The starting design was an 84-residue helical minibinder, set against a largely helical face of a TerB family tellurite resistance protein.

Target sequence: MAGRHARAVFRNEARIIELAESLSERSRHPELMLWVAWLVLRANAKPAIADDEALLMRHLVKAVRERHGVADERLAQVVDIDPADVWKRVADETGDLSDVLDAAERVATVDGDLDSREKAILTELRERCRRG

Starting binder sequence: PSPEERRKAKLRKMIKKIIRLLQKQMKKDGVNDKRAKRALKKIDKAVDDPNISEQKLRDFIIMVLTLLTILGDEKEAEEIFAED

This is the structural model for those sequences.
């Protein structure tokens, strides 16, 4: 009983770590990816913070820090995140944002089905990426 | 209590636990990140507001978990996820 629960949690953590590392490795916009991930995670309407989402955010931060060398002071800006600033940064980016869109989609589905709030964010992101 | 009140109570408990861990870690390490200290004080005060929205509590939990990753000890962070 206890072993089966602990084993399930352990398997899920490994999957989430691998996802976070993959997203960080493929990212050409690591800070923007983190901000968009935050935007998606805050939209989740599920009644409790899914452990998967919290774990994913933690490991995304670690992976971006390690792979891309983003300074701790830049990562700490999360405490003042404004959704409008995230969308402004998306709009200001002139390059191909397919990596950010892919990351947002994978973050949104980390614990299963997309909800309507997450779908709306992905739809808006696709539109902004197309215009860019 | 209502399901919403139960969810909010759980989120408050988790947020306050994380805030206490961060404050302890920052004091132990001698970290003087003024932005982080100010943000934690604001969040701690806001969480005590009985009228705070569930969405705001969800925003706060993600913020404090991100700070825990940046400033905290990895072993202490693991304790948060071990909580039922």
């Amino acid at each position: 009983m206890a072993g089966r629960h602990a084993r399930a949690v352990f398997r899920n953590e490994a999957r989430i770590i691998e996802l976070a590392e993959s997203l960080s490795e493929r990212s050409r916009h690591p800070e923007l990816m983190l901000w968009v991930a935050w935007l998606v995670l805050r939209a989740n309407a599920k009644p409790a913070i899914a452990d998967d989402e919290a774990l994913l955010m933690r490991h995304l931060v670690k992976a971006v820090r390690e792979r891309h060398g983003v300074a701790d002071e830049r990562l700490a800006q999360v405490v003042d995140i404004d959704p409008a600033d995230v969308w402004k940064r998306v709009a200001d980016e002139t390059g191909d944002l397919s990596d950010v869109l892919d990351a947002a989609e994978r973050v949104a589905t980390v614990d299963g089905d997309l909800d309507s709030r997450e779908k709306a964010i992905l739809t808006e992101l696709r539109e902004r990426c197309r215009r860019g | 209590p209502s399901p919403e009140e139960r969810r909010k109570a759980k989120l408050r408990k988790m947020i306050k636990k994380i805030i206490r861990l961060l404050q302890k870690q920052m004091k132990k390490d001698g970290v003087n990140d003024k932005r982080a200290k100010r943000a934690l004080k604001k969040i701690d005060k806001a969480v005590d507001d009985p009228n705070i929205s569930e969405q705001k509590l969800r925003d706060f939990i993600i913020m404090v978990l991100t700070l825990l990753t940046i400033l905290g000890d990895e072993k202490e962070a693991e304790e948060i996820f071990a909580e039922d």

All structures and effects on binding described here were computed, and none was measured.

The binder's third helix lay along the target, with Ile62, Met63, Thr66, Leu67 and Ile70 meeting a mostly nonpolar strip that included target Trp38, Met57, Val61, Ala76 and Val79. Around it, binder Arg35 formed a salt bridge with target Asp80, binder Asp59 with target Arg42, and binder Glu74 with target Arg58 and Lys62. Each trial made replacements in the reference, the best binder up to that point.

The first trial, L67F, enlarged a leucine that rested on target Ala76 and Val79. Placed in the reference, it seemed highly unfavorable to predicted binding. The variant had no reliable modelled pose, perhaps because a rigid ring could not fit where the leucine had.

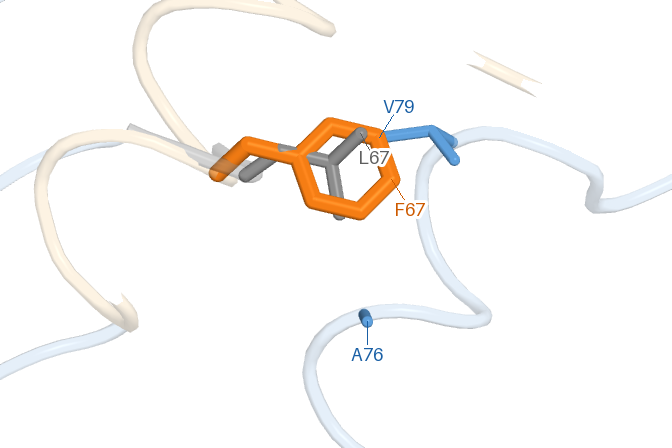
L67F beside target Ala76 and Val79, with the old side chain gray, the new one orange and target residues blue. The close-ups each come from a single predicted structure, whose polar contacts are dashed; the text counts only contacts that most of the models share.

I80L altered a fourth-helix residue that had no consistent contact with the target. Its effect was to reduce predicted binding, leaving the binder's placement uncertain. The contacts did not explain this, although moving the side-chain branch may have disturbed the binder's own packing.

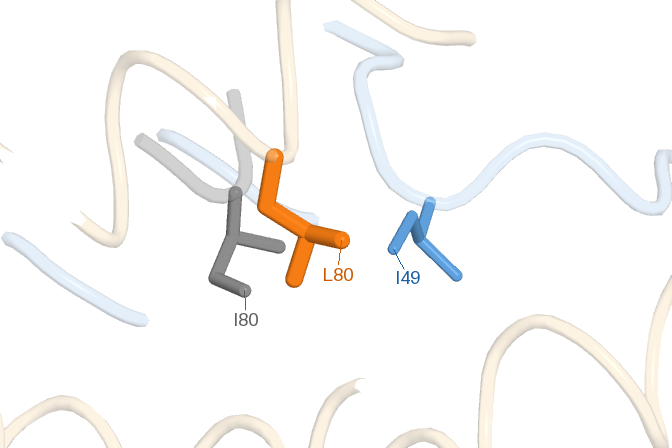
I80L, shown with target Ile49.

R7K, D59A and I70R came together. Binder Arg7 had touched target Pro47, binder Asp59 had paired with target Arg42, and binder Ile70 had nestled among target Val61, Asp72, Leu75 and Ala76. The variant was predicted to associate far less readily than the reference, and no dependable pose emerged. Burying a charge and removing a salt bridge were both plausible costs, but the trial could not separate them.

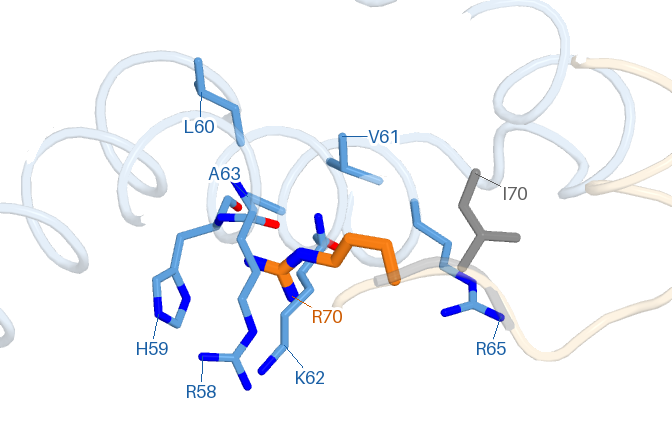
I70R laid onto the reference pose, near target Arg58, Val61, Lys62 and Arg65.

L71Y replaced a third-helix leucine that made no lasting contact with the target. Carrying it, the binder was predicted to bind far better, and it became the reference. Tyr71 lay against target Asp72 and Ala76, suggesting that the longer aromatic side chain covered surface the leucine could not reach. Elsewhere, binder Asp33 met target Glu73 and binder Thr69 gained a hydrogen bond to target Arg58, while binder Arg58 and Leu65 lost their respective contacts with target Asn44 and Ala54.

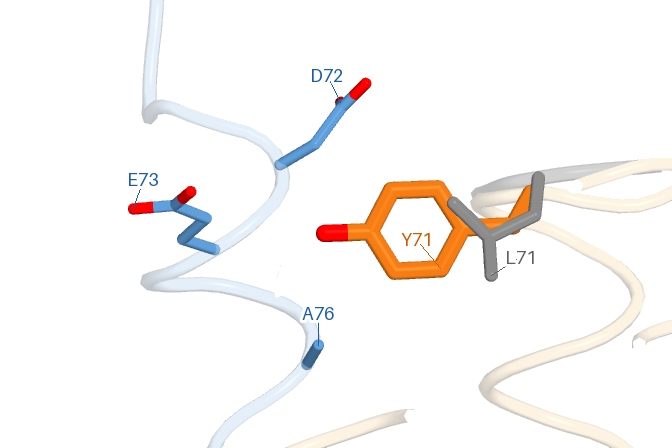
L71Y with target Asp72, Glu73 and Ala76.

The next trial combined R58I, D59V and L65V in the third helix. Binder Arg58 had grazed target Ala45 and Lys46, binder Asp59 had bridged to target Arg42, and binder Leu65 had brushed target Ile49. Here, predicted binding got worse. The pose shifted, placing binder Ile58 against target Ala45, Lys46, Pro47 and Ala50, and binder Val65 against target Ala54 and Arg58. Binder Val59 hardly reached target Arg42, so the added packing may not have repaid the lost salt bridge.

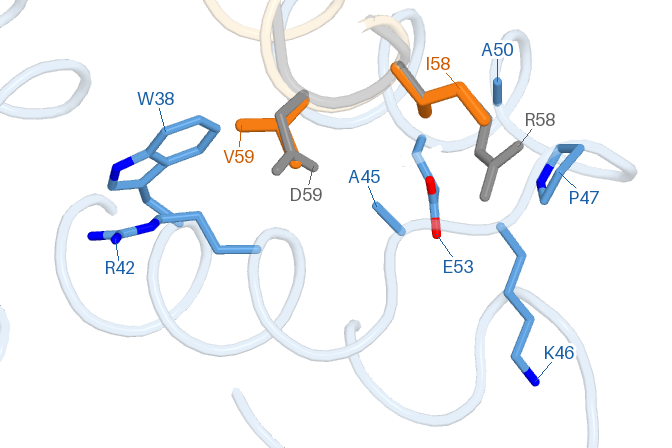
R58I and D59V near target Arg42, Lys46 and Pro47, with the old binder laid onto the new pose.

D33K reversed the charge of a loop residue that touched target Glu73. It appeared inconsequential for predicted binding and was not kept. Despite their opposite charges, Lys33 did not settle on that glutamate, possibly because it remained free in solvent. Binder Arg35 gained contact with target Ala76 and Val79, while binder Ile70 lost target Val61.

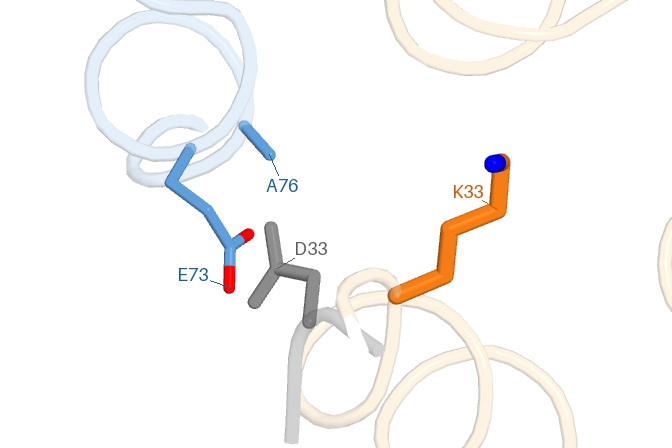
D33K with target Glu73 and Ala76.

Q55D, T69Y and I70R were tried as a group. Binder Gln55 had skimmed target Arg42, while binder Thr69 had hydrogen-bonded to target Arg58 and leaned on target Lys62. Binder Ile70 had filled its pocket, with a hydrogen bond from its backbone to target Arg65. What the group did to predicted binding was reduce it sharply, leaving no trustworthy pose. Arginine at position 70 had now appeared in two poor variants, which made it suspect, though neither isolated it.

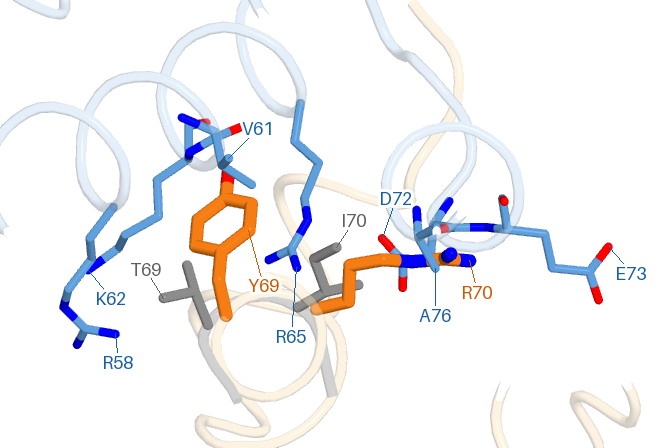
I70R and T69Y laid onto the reference pose, among target Arg58, Val61, Lys62 and Asp72.

I70W changed only that isoleucine, in its pocket of target Val61, Asp72, Leu75 and Ala76. The modelled variant associated far less readily than the reference and could not be placed with confidence. Since tryptophan is also hydrophobic, its bulk and shape were the likelier problem.

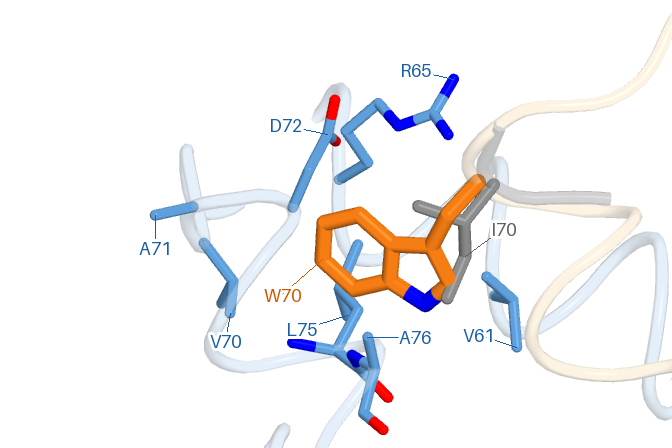
I70W laid onto the reference pose, among target Val61, Arg65, Asp72, Leu75 and Ala76.

L65K, Y71Q and D84E followed. Binder Leu65 and Asp84 had only brushed target Ile49 and Ala48, respectively, whereas binder Tyr71 had covered target Asp72 and Ala76. With these replacements, the binder was expected to bind far worse, and it found no convincing pose. Losing the ring was a plausible cause given the L71Y result, but a new charge at position 65 could also have contributed.

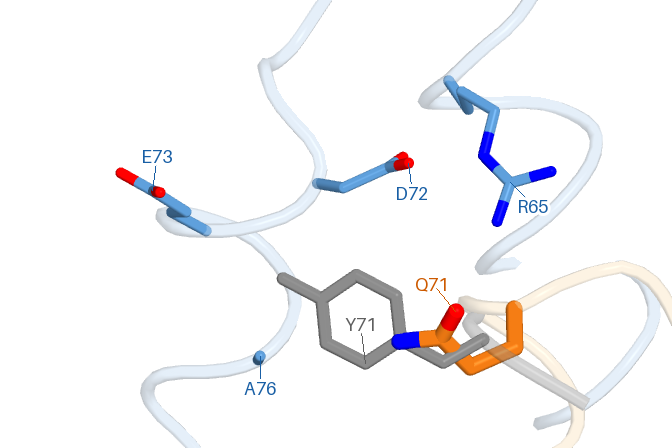
Y71Q laid onto the reference pose, with target Arg65, Asp72, Glu73 and Ala76.

E78Q neutralized a fourth-helix glutamate at the edge of target Arg58. Predicted binding stayed about where it was, and the reference was retained. Gln78 made the same glancing contact, suggesting that this peripheral charge contributed little.

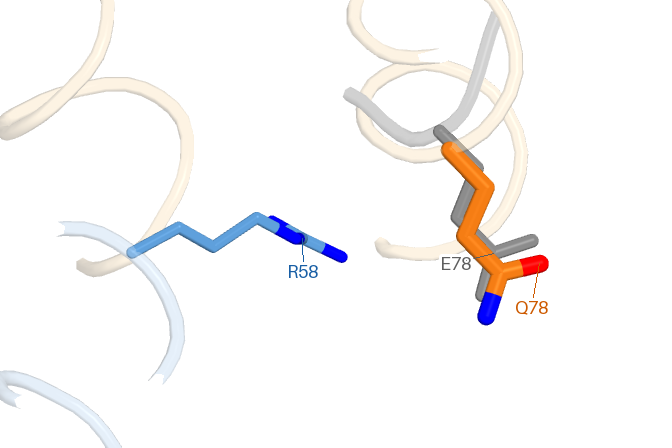
E78Q beside target Arg58.

E83L replaced another fourth-helix glutamate, which lightly touched target Ala50. It seemed to make little difference to computed binding and was not carried forward. Leu83 found no regular partner on the target, so its nonpolar surface probably went unused.

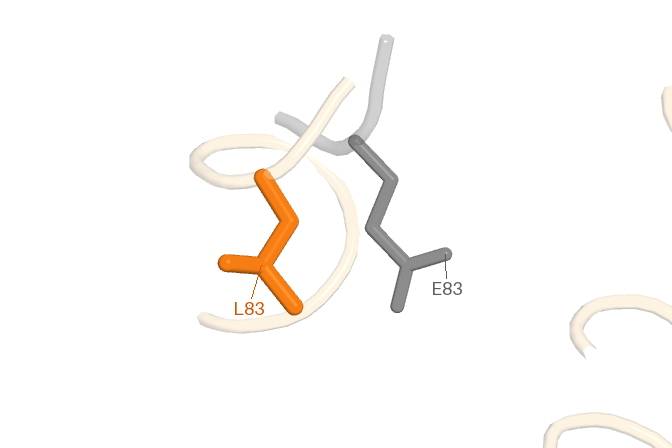
E83L, with no target residue close enough to be drawn.

T66V exchanged a hydroxyl for a methyl group on a third-helix residue lying against target Val78. The effect was a drop in predicted binding, even though Val66 reached target Met57 and Val61 as well. Contacts rearranged elsewhere: among other changes, binder Gln55 gained a hydrogen bond to target Arg117, while binder Thr69 lost its bond to target Arg58. Extra local packing may have come at the expense of the wider fit.

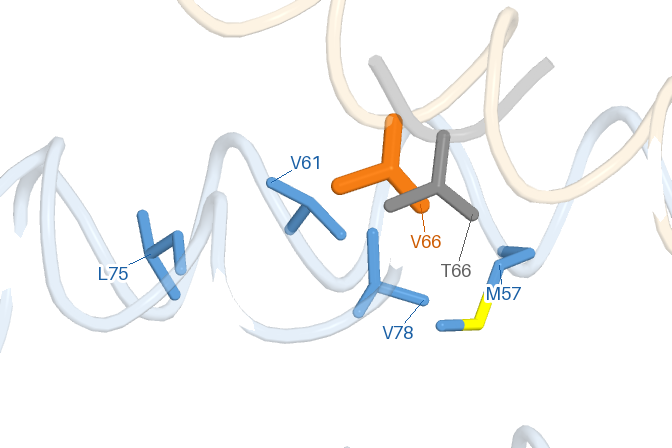
T66V among target Met57, Val61, Leu75 and Val78.

I62M put a longer, unbranched side chain at a third-helix position that touched target Trp38. This variant was predicted to associate more readily and became the reference, carrying both L71Y and I62M. Met62 kept the tryptophan contact and extended to target Leu41, Glu53 and Met57, probably because its flexibility let it follow the surface. That apparently outweighed the packing lost between binder Arg35 and target Gln77, and between binder Asp59 and target Arg42.

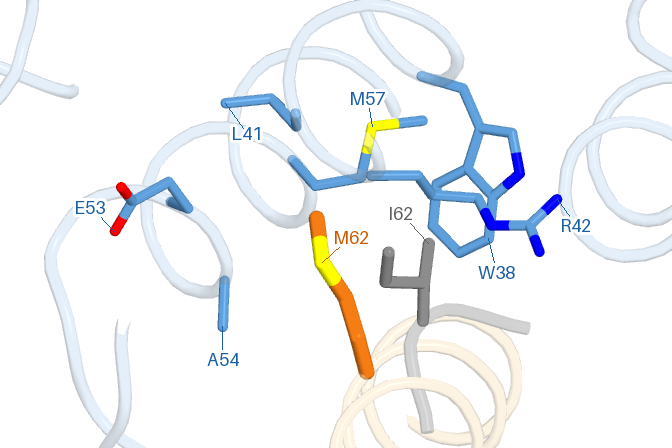
I62M among target Trp38, Leu41, Glu53 and Met57.

R58V, L67I and I70V were then combined. Binder Arg58 had rested on target Pro47, binder Leu67 on target Ala76 and Val79, and binder Ile70 in its usual pocket. Carrying all three, the binder bound far worse in the prediction. Each new side chain reached less of the target: Val58 only skimmed the proline, Ile67 lost target Ala76, and Val70 lost target Val61. Binder Phe81 also left target Ala54 and Leu55, suggesting a general loosening that could not be assigned to one replacement.

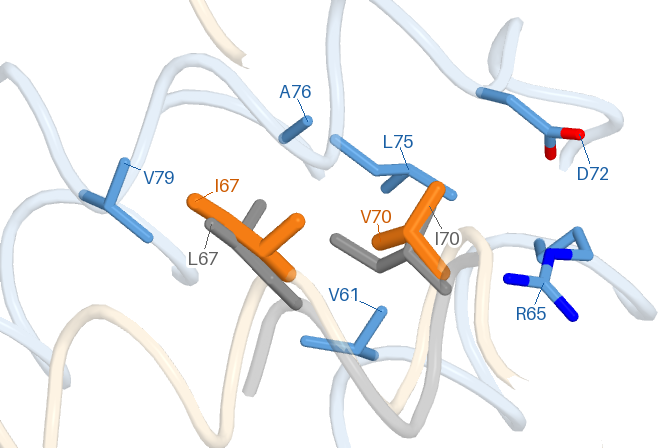
I70V and L67I with target Val61, Leu75, Ala76 and Val79.

R35P replaced a second-helix arginine that held target Asp80 through a salt bridge and a hydrogen bond to its backbone. With this replacement, predicted binding got much worse. Pro35 made no stable target contact, and binder Thr69 and Glu74 lost their polar links to target Arg58. Both the missing charge pair and proline's tendency to distort helices may have mattered.

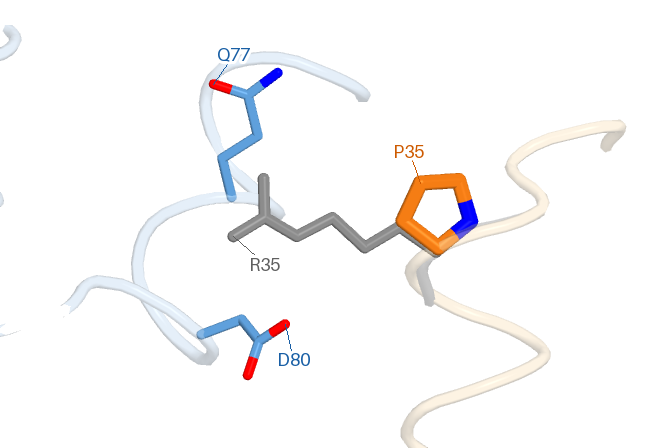
R35P near target Gln77 and Asp80.

R7M, A39K and D84L changed positions in the first helix, second helix and tail, none of which consistently touched the target in the reference. Together they appeared favorable to predicted binding, and the variant became the reference. Binder Lys39 lay on target Val79 and formed a salt bridge with target Asp80, binder Leu84 met target Asp51, and binder Met7 grazed target Ile49. Binder Arg58 and Ile61 lost packing against target Pro47 and Ile49, respectively. The new charge pair offered one possible explanation, but no replacement was tested alone.

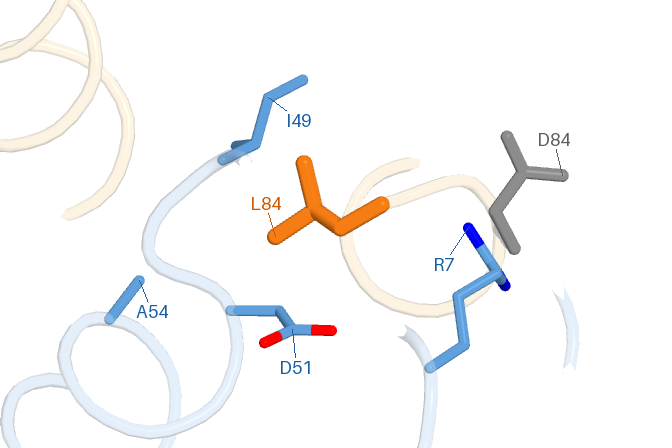
D84L near target Ile49, Asp51 and Ala54, with the old binder laid onto the new pose.

That variant was the best overall. It carried R7M, A39K, I62M, L71Y and D84L, had a confidently modelled interface, and was predicted to bind far better than the start.

Final binder sequence: PSPEERMKAKLRKMIKKIIRLLQKQMKKDGVNDKRAKRKLKKIDKAVDDPNISEQKLRDFIMMVLTLLTIYGDEKEAEEIFAEL

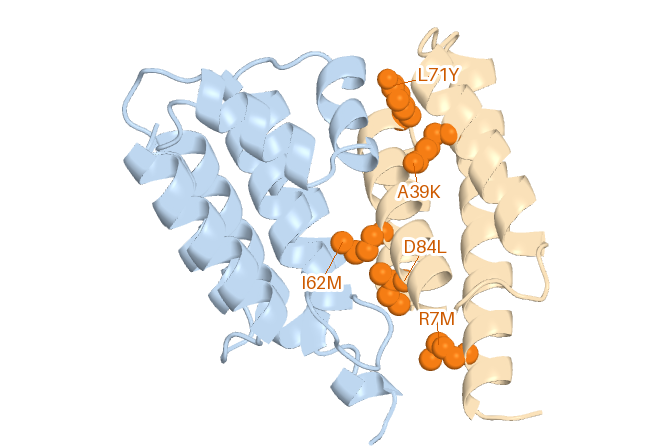
The final complex, with the target pale blue, the binder pale orange and side chains that differ from the start as orange spheres.

The predictions favored a third helix closely fitted to the target's nonpolar strip: a flexible methionine at 62 against target Trp38, leucine at 67 over target Ala76 and Val79, isoleucine at 70 between target Val61 and Leu75, and tyrosine at 71 across target Asp72 and Ala76. Threonine was preferred to valine at 66. Around this core, the best design matched the target's charges, with binder Arg35 and Lys39 facing target Asp80, binder Asp59 facing target Arg42, and binder Glu74 facing target Arg58 and Lys62, although only position 35 among these was varied alone. It also kept binder Thr69 hydrogen-bonded to target Arg58 and binder Phe81 on target Ala54 and Leu55.

On the binder, the predictions argued against bulky rings at 67 or 70, proline at 35 and leucine at 80. They also disfavored combinations that charged or shortened position 70, or removed Asp59 or Tyr71. The replacements tried at the peripheral positions 33, 78 and 83 made little difference, and added hydrophobicity was not enough in itself: this target appeared to favor side chains of the particular length and shape that each site could accommodate.